Side-chain substitutions in a minibinder against a cyclophilin-like domain

The starting design is an 88-residue minibinder that rests its second and third helices against a cyclophilin TM1367-like domain-containing protein from unclassified Alphaproteobacteria. All structures and binding effects described here come from computation, and none has been measured.

Target sequence: MSEKALIKTGHYNIEIDFLDTHTAKVIYSMLPIIGKVNFWGNEVYFYTDLKIKIEKEARQIVEKGEIAYWPQGDAIAIGYGPTPISINQEIRLASDCNIWATTEFDLELLNSLKEQQEIIITNEKNL

Starting binder sequence: MSERRRRLLEELREELIEERDETEDPYDAISVFLAEYPEGDFEPHELLEIVGEVMMEYRERVGNPESLSKEERFENMIETIEEMIEEQ

A model of the two together, with the target as the first chain:
């Protein structure tokens, strides 16, 4: 799939590109998705009503720019630096997550968000 | 300290004890704990919060854990948790 969407939060409009995975297809079909920001070290995550099983290609250690789904918590997870369980500078999520999208946005800017900031994934452009 | 927090700390301590012969680093043992606790008595946010607190206390206790042996890493993390359990 070659679909795109936006993550809108604070002053940011973050363009994401969907990967060709089952998780990506499910998430795209469920847009818009609205949640509230939580932090876990250098990771933003938010809970959803999604129920997606872990995929064979799931990873716990991710690269900056990868957008994940955490099956254990039914949450979208965006790691952009070390978390409480990271060794050195790795981006280590709580457990294996399905990677479903990528972005070239500078995700370290997410450190400027606040706990409980609204965050929305949508395929709609501005009106 | 709430009873739930104390129980969660005790379960984490026991996981570290069980995993010390099976894993290379207590960080990996914590990863096993998080992965194997999908629908237990605790909510996901409780797990993330307690792990974050334990890791903060552990790093404060040891400074740079990479300068420690595997045995020292496990011992210090287990002792960190035990001290957190005793703090009331």
């Amino acid at each position: 799939m070659s679909e795109k969407a936006l993550i809108k939060t604070g002053h940011y409009n973050i363009e994401i590109d969907f990967l060709d995975t089952h998780t990506a297809k499910v998430i795209y079909s469920m847009l818009p998705i609205i949640g509230k920001v939580n932090f876990w070290g250098n990771e933003v995550y938010f809970y959803t009503d999604l129920k997606i099983k872990i995929e064979k290609e799931a990873r716990q250690i991710v690269e900056k720019g990868e957008i994940a789904y955490w099956p254990q918590g039914d949450a979208i997870a965006i790691g952009y630096g070390p978390t409480p369980i990271s060794i050195n500078q790795e981006i280590r999520l709580a457990s294996d997550c399905n990677i479903w999208a990528t972005t070239e946005f500078d995700l370290e800017l997410l450190n400027s968000l606040k706990e409980q900031q609204e965050i929305i994934i949508t395929n709609e452009k501005n009106l | 300290m709430s009873e739930r927090r104390r129980r969660l700390l005790e379960e984490l301590r026991e996981e570290l004890i069980e995993e010390r012969d099976e894993t290379e680093d207590p960080y990996d043992a914590i990863s096993v704990f998080l992965a194997e606790y999908p629908e237990g008595d605790f909510e996901p946010h409780e797990l993330l919060e307690i792990v974050g607190e334990v890791m903060m206390e552990y790093r404060e206790r040891v400074g740079n854990p990479e300068s420690l042996s595997k045995e020292e890493r496990f011992e210090n993390m287990i002792e960190t948790i035990e001290e957190m359990i005793e703090e009331q």

On binder helix 2, Tyr27 lies along the target's Ile85, Ser86 and Ile87, Asp28 forms a salt bridge with target Arg92, and Ser31 hydrogen-bonds to target Gln60 and Arg92. Binder Leu34 touches target Ala94 and bonds through its backbone to target Gln72.

On helix 3, Pro44 meets the target's Trp70 and Gly73, while Leu48 sits among the target's aromatic Trp40, Tyr45 and Trp70. Binder Met55 and Arg59 reach the target loop around Pro84, and binder Glu66 hydrogen-bonds to target Asn88. Each variant is compared with its parent, the best design up to that point.

The first substitution is P44R, in helix 3, and predicted binding is weaker. Arginine keeps proline's contact with target Trp70 but trades Gly73 for Gln72, whose backbone it hydrogen-bonds. Binder Ala35 also gains a backbone bond to that glutamine. The new bonds do not explain the loss; perhaps a compact, rigid ring suits this spot better than a long, flexible chain.

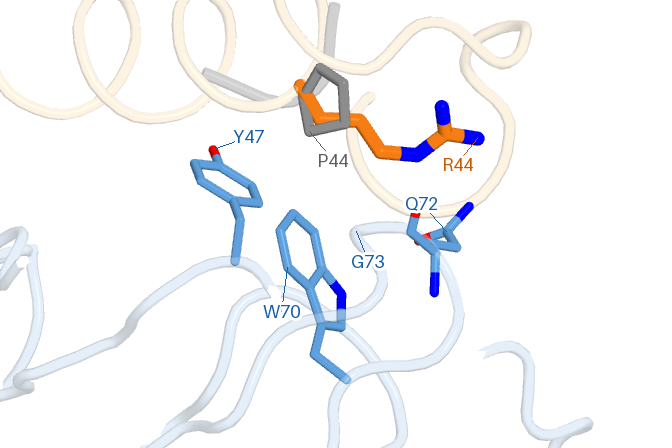
P44R beside target Trp70, Gln72 and Gly73, with the old side chain gray, the new one orange and target residues blue. Throughout, dashed lines are the polar contacts of just the one model drawn; the text goes by what most predictions agree on, which may be fewer bonds.

E66T, in a binder loop, leaves predicted binding about the same. The shorter threonine loses glutamate's hydrogen bond to target Asn88 and only grazes that residue, while binder Leu34 picks up contact with target Ile85. The bond appears dispensable in this setting, and the parent stays.

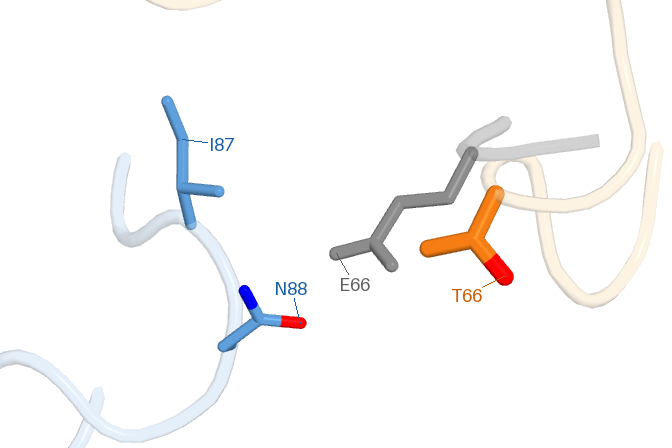
E66T near target Ile87 and Asn88.

With L34I in helix 2, the modelled interaction is essentially unchanged. Isoleucine, like leucine, lies against target Ala94 and bonds through its backbone to target Gln72. A hydrophobic side chain of the same size seems to serve equally well, and leucine is retained.

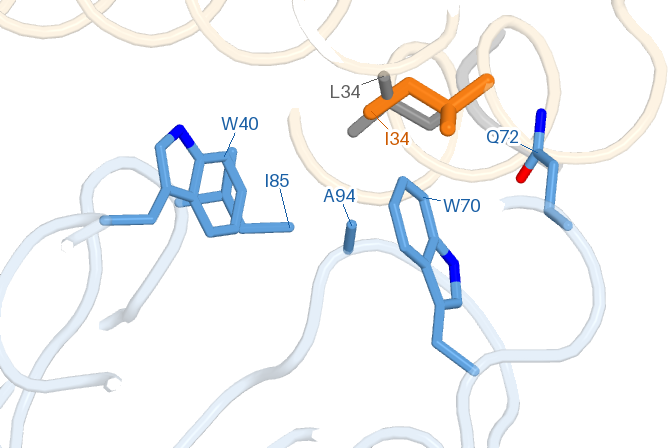
L34I among target Trp40, Trp70, Gln72, Ile85 and Ala94.

At the same position, L34E brings a large predicted loss. The complex can no longer be modelled reliably, so there are no new contacts to read. Since isoleucine is tolerated, the likely problem is a charged carboxylate beside nonpolar target Ala94, where it would shed water without finding a partner.

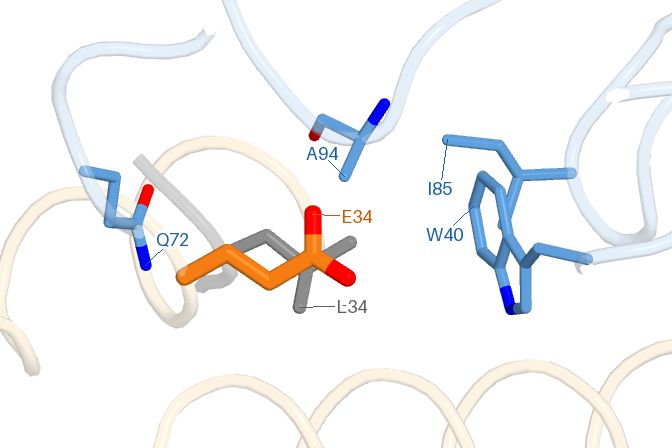
L34E with target Trp40, Gln72, Ile85 and Ala94.

M55Y, in helix 3, is strongly disfavored by the calculation. Methionine rests on target Pro84, whereas the tyrosine variant has no dependable placement on the target. A broad, rigid ring may not fit where a flexible chain can bend aside.

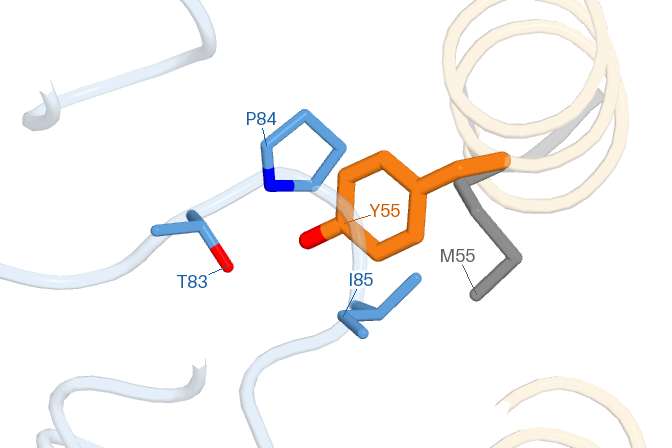
M55Y next to target Thr83, Pro84 and Ile85.

The next variant combines Y27E, L48P and M55I, and predicted binding is much weaker. Its position on the target is uncertain. The substitutions replace the residues that cover target Ile85 to Ile87, the aromatic cluster and Pro84. Proline is a plausible culprit, since it can disrupt helix 3 and removes leucine's reach, but no variant tests it alone.

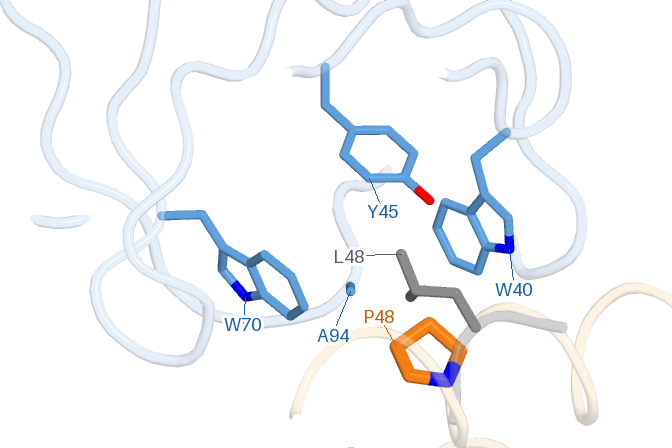
L48P facing target Trp40, Tyr45, Trp70 and Ala94.

For H45G, in helix 3, the predicted effect is positive. Histidine only brushes target Tyr47, but with glycine the binder's backbone hydrogen-bonds to that residue. Removing the side chain probably lets the main chain approach, which may outweigh glycine's usual cost to a helix. This variant becomes the parent.

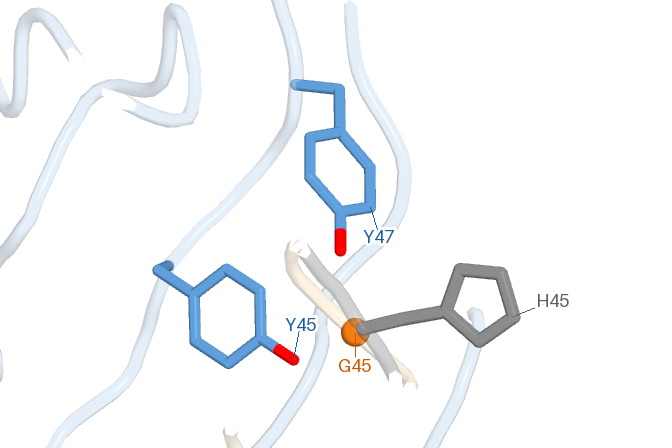
H45G beside target Tyr45 and Tyr47.

Making Y27F, A35V and L48F together gives a large predicted loss. Binder Phe27 keeps the tyrosine's contacts and adds a backbone bond to target Arg92. Val35 presses on target Gln72, which alanine scarcely reaches, and Phe48 extends to target Ala94. However, binder Leu34 loses its backbone bond to Gln72. The added bulk may shift the helices, though the contacts hardly account for so large a drop.

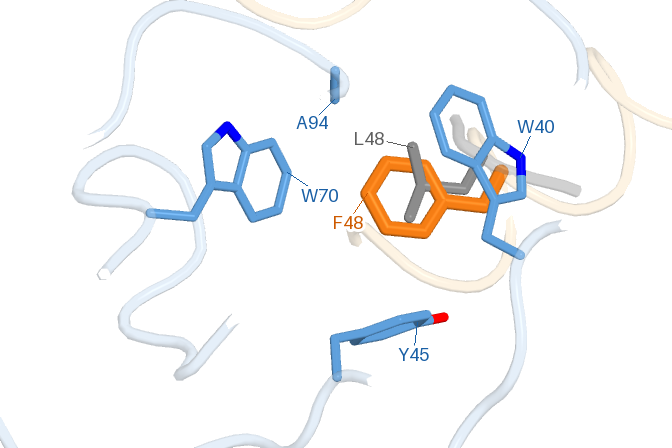
L48F among target Trp40, Tyr45, Trp70 and Ala94.

D25E, Y27K and E36S together make the modelled interaction stronger. In a binder loop, Glu25 reaches target Ile87, which aspartate does not steadily touch. Lys27 keeps contact with target Ile85 and Ile87 and hydrogen-bonds to the backbone of Ser86, as suits a greasy stem with a polar tip. Position 36 has no lasting target contact either way, and binder Arg59 loses its bond to the backbone of target Pro84. The credit cannot be divided, and all three substitutions carry forward.

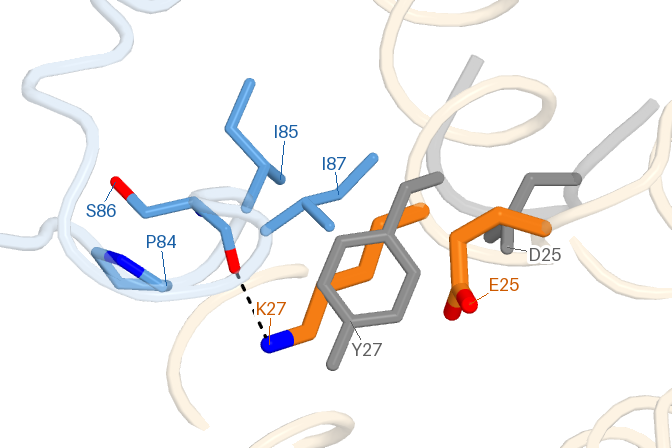
Y27K and D25E along target Pro84, Ile85, Ser86 and Ile87.

G52Q, in helix 3, yields a predicted gain. Glycine makes only glancing contact with target Trp40 and Pro84. Glutamine lies against both and hydrogen-bonds to the backbone of target Gly41, so it appears to fill a gap while finding a partner for its amide. Gln52 joins the parent.

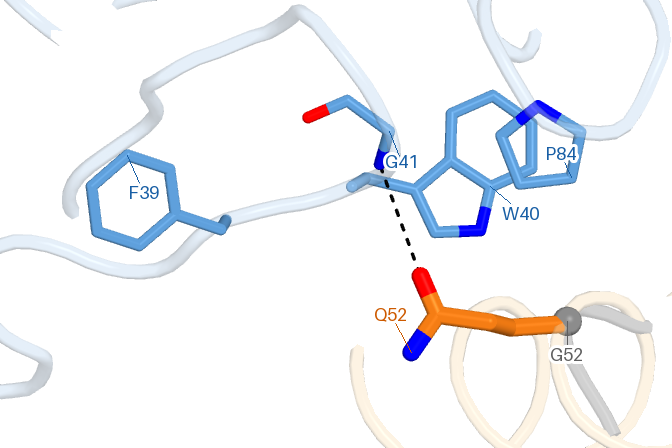
G52Q with target Phe39, Trp40, Gly41 and Pro84.

With S31N, L34I and Q52M, predicted binding is far weaker, and no trustworthy bound arrangement emerges. In the parent, Ser31 bonds to target Gln60 and Arg92, and Leu34 now touches target Trp40, Ile85 and Ala94. L34I alone is neutral in the starting design, so suspicion falls on the larger asparagine, or on methionine, which cannot make glutamine's bond to target Gly41.

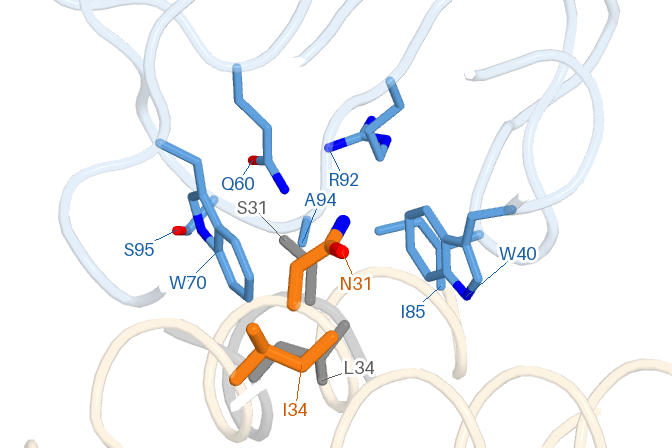
L34I and S31N near target Trp40, Gln60, Ile85, Arg92 and Ala94.

The combination of I30L, L48M and M55F has a strongly negative predicted effect. The new residues keep the old partners: target Ile85 for position 30, the aromatic cluster for 48 and Pro84 for 55, with Met48 also reaching Ala94. The losses are elsewhere, as binder Lys27 leaves target Ile87, Ser31 loses its bond to target Arg92, and Val51 comes off target Trp40. A ring at 55 may again be too bulky, although the other substitutions could contribute.

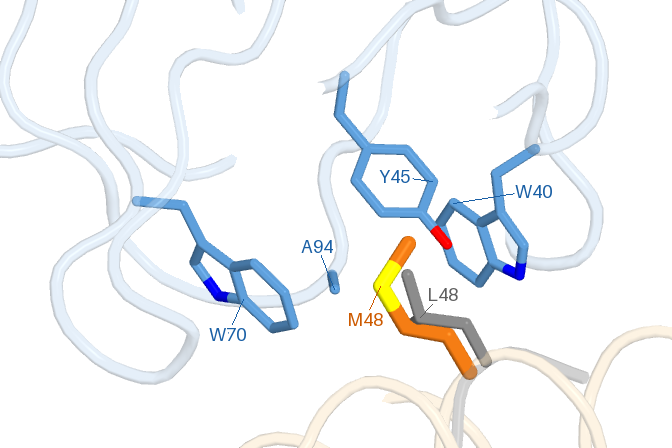
L48M against target Trp40, Tyr45, Trp70 and Ala94.

S67E makes no appreciable difference to predicted binding. Neither serine nor glutamate at this loop position holds a contact with the target, so the added charge presumably faces water. The parent keeps serine.

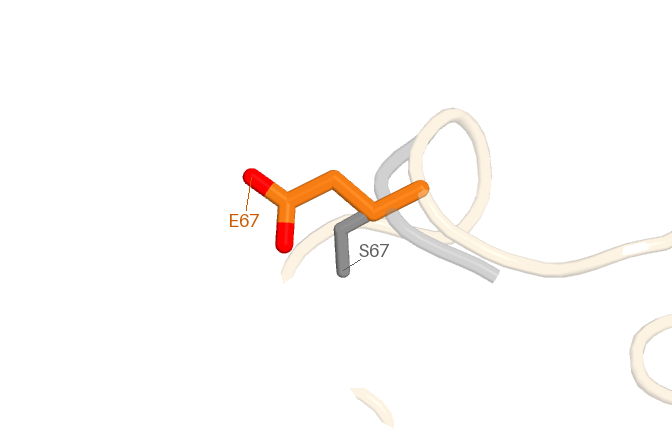
S67E, with no target residue close enough to be drawn.

A variant carrying D28N, L48M and Q52L is heavily disfavored by the calculation. Its binding mode is unresolved, leaving chemistry as the guide. Asparagine lacks the charge for the salt bridge to target Arg92, leucine at 52 has no polar group for the backbone of target Gly41, and methionine changes the shape offered to the aromatic cluster. Any of these could matter.

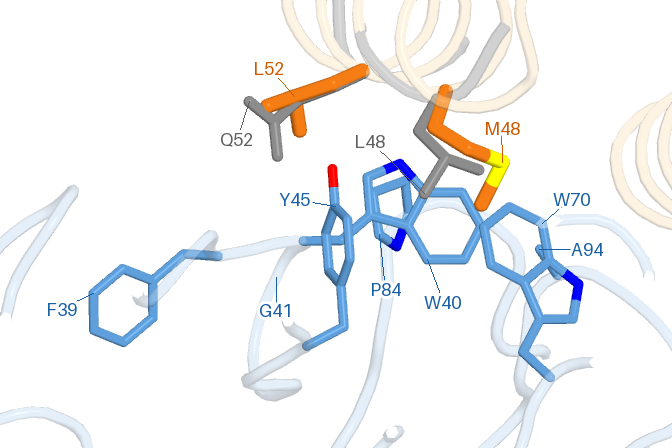
L48M and Q52L, overlaid on the parent's pose, near target Trp40, Gly41, Tyr45, Trp70 and Pro84.

With E25D, K27R and M55A, predicted binding is stronger. Position 25 returns to aspartate yet still touches target Ile87, which suggests that the extra length of glutamate is unnecessary. Arg27 keeps the lysine's contacts and adds a bond from its own backbone to target Arg92, and Ala55 still meets target Pro84. Binder Glu66 settles against target Asn88 and bonds to its backbone, while Leu34 loses touch with target Ile85. The smaller residue at 55 may let the loop sit more comfortably, but its effect is not isolated. All three enter the parent.

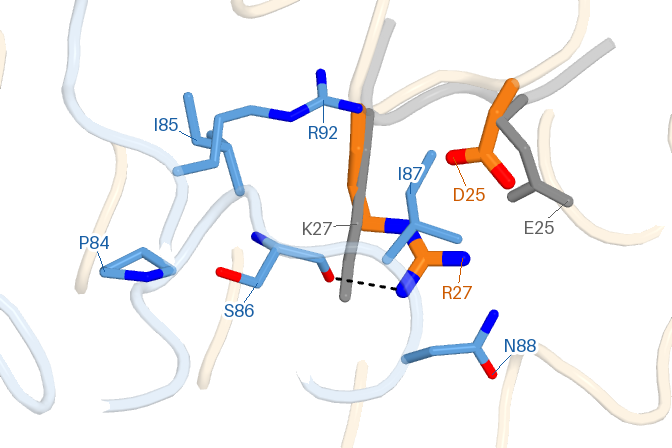
K27R and E25D beside target Ile85, Ser86, Ile87, Asn88 and Arg92.

S31R, A35P and E66D produce a large predicted loss. Arg31 leans on target Gln60 but loses serine's hydrogen bonds and brings a positive charge close to target Arg92. Pro35 touches target Ser95, and binder Leu34 parts from target Trp40, while Asp66 preserves the contacts with target Asn88. Charge repulsion and a proline in helix 2 are both reasonable explanations.

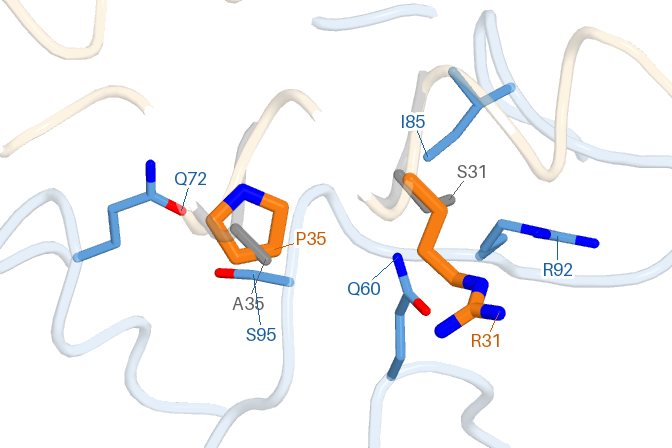
S31R and A35P near target Gln60, Gln72, Arg92 and Ser95.

Under A35N, V51W and E66H, the modelled interaction gets much weaker, and the binder cannot be placed with confidence. In the parent, Ala35 skims target Gln72 and Ser95, Val51 sits against target Trp40, and Glu66 bonds to target Asn88. Tryptophan may overfill the valine's space, but the three effects cannot be separated.

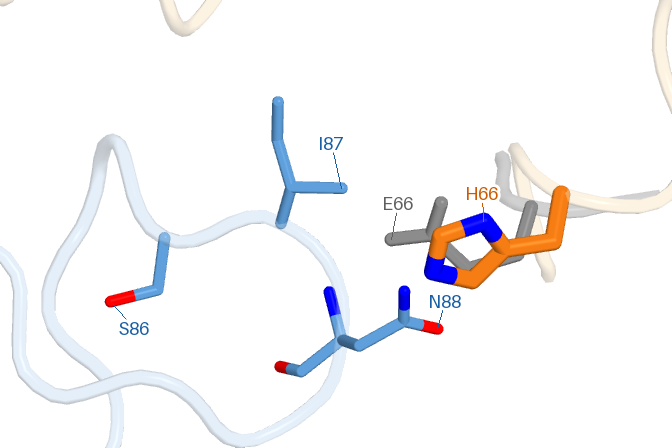
E66H, overlaid on the parent's pose, beside target Ser86, Ile87 and Asn88.

The best design overall therefore differs from the start by Y27R, E36S, H45G, G52Q and M55A. Its predicted binding is far stronger, and its interface is modelled with confidence.

Final binder sequence: MSERRRRLLEELREELIEERDETEDPRDAISVFLASYPEGDFEPGELLEIVQEVAMEYRERVGNPESLSKEERFENMIETIEEMIEEQ

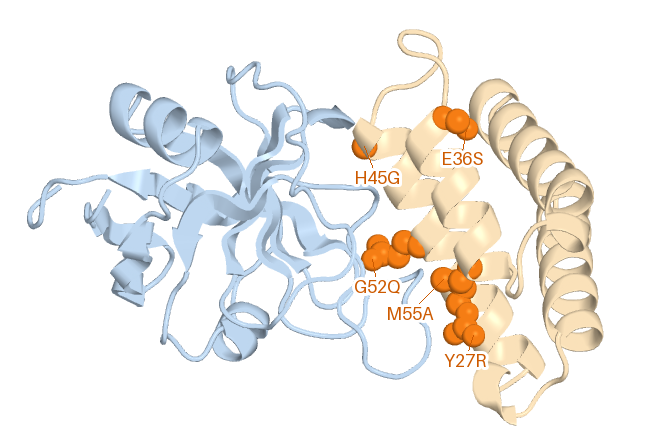
The whole final complex, with the target pale blue, the binder pale orange and side chains that differ from the start as orange spheres.

The predictions favor a moderately sized nonpolar center facing target Trp40, Tyr45, Trp70 and Ala94, supplied by binder Leu34, Leu48 and Val51. Isoleucine can stand in at 34, while glutamate is strongly disfavored. Every variant that changes 48 or 51 is predicted to bind much more weakly, though always with other substitutions present. Nearby, the calculation prefers proline to arginine at 44, glycine at 45 so that the backbone reaches target Tyr47, and glutamine at 52 to span target Trp40 and Pro84 and bond to Gly41.

Around target Arg92, the favored designs keep the negative Asp28 and the small, polar Ser31. Along the target loop from Pro84 to Ile87, they use Ile30, a long side chain with a hydrogen-bonding tip at 27, and a residue at 55 as small as alanine. Positions 66 and 67 appear more forgiving. The predictions advise against aromatic bulk at 55 and, on the less direct evidence of combined substitutions, against positive charge at 31, larger residues at 35 and new prolines within the binding helices.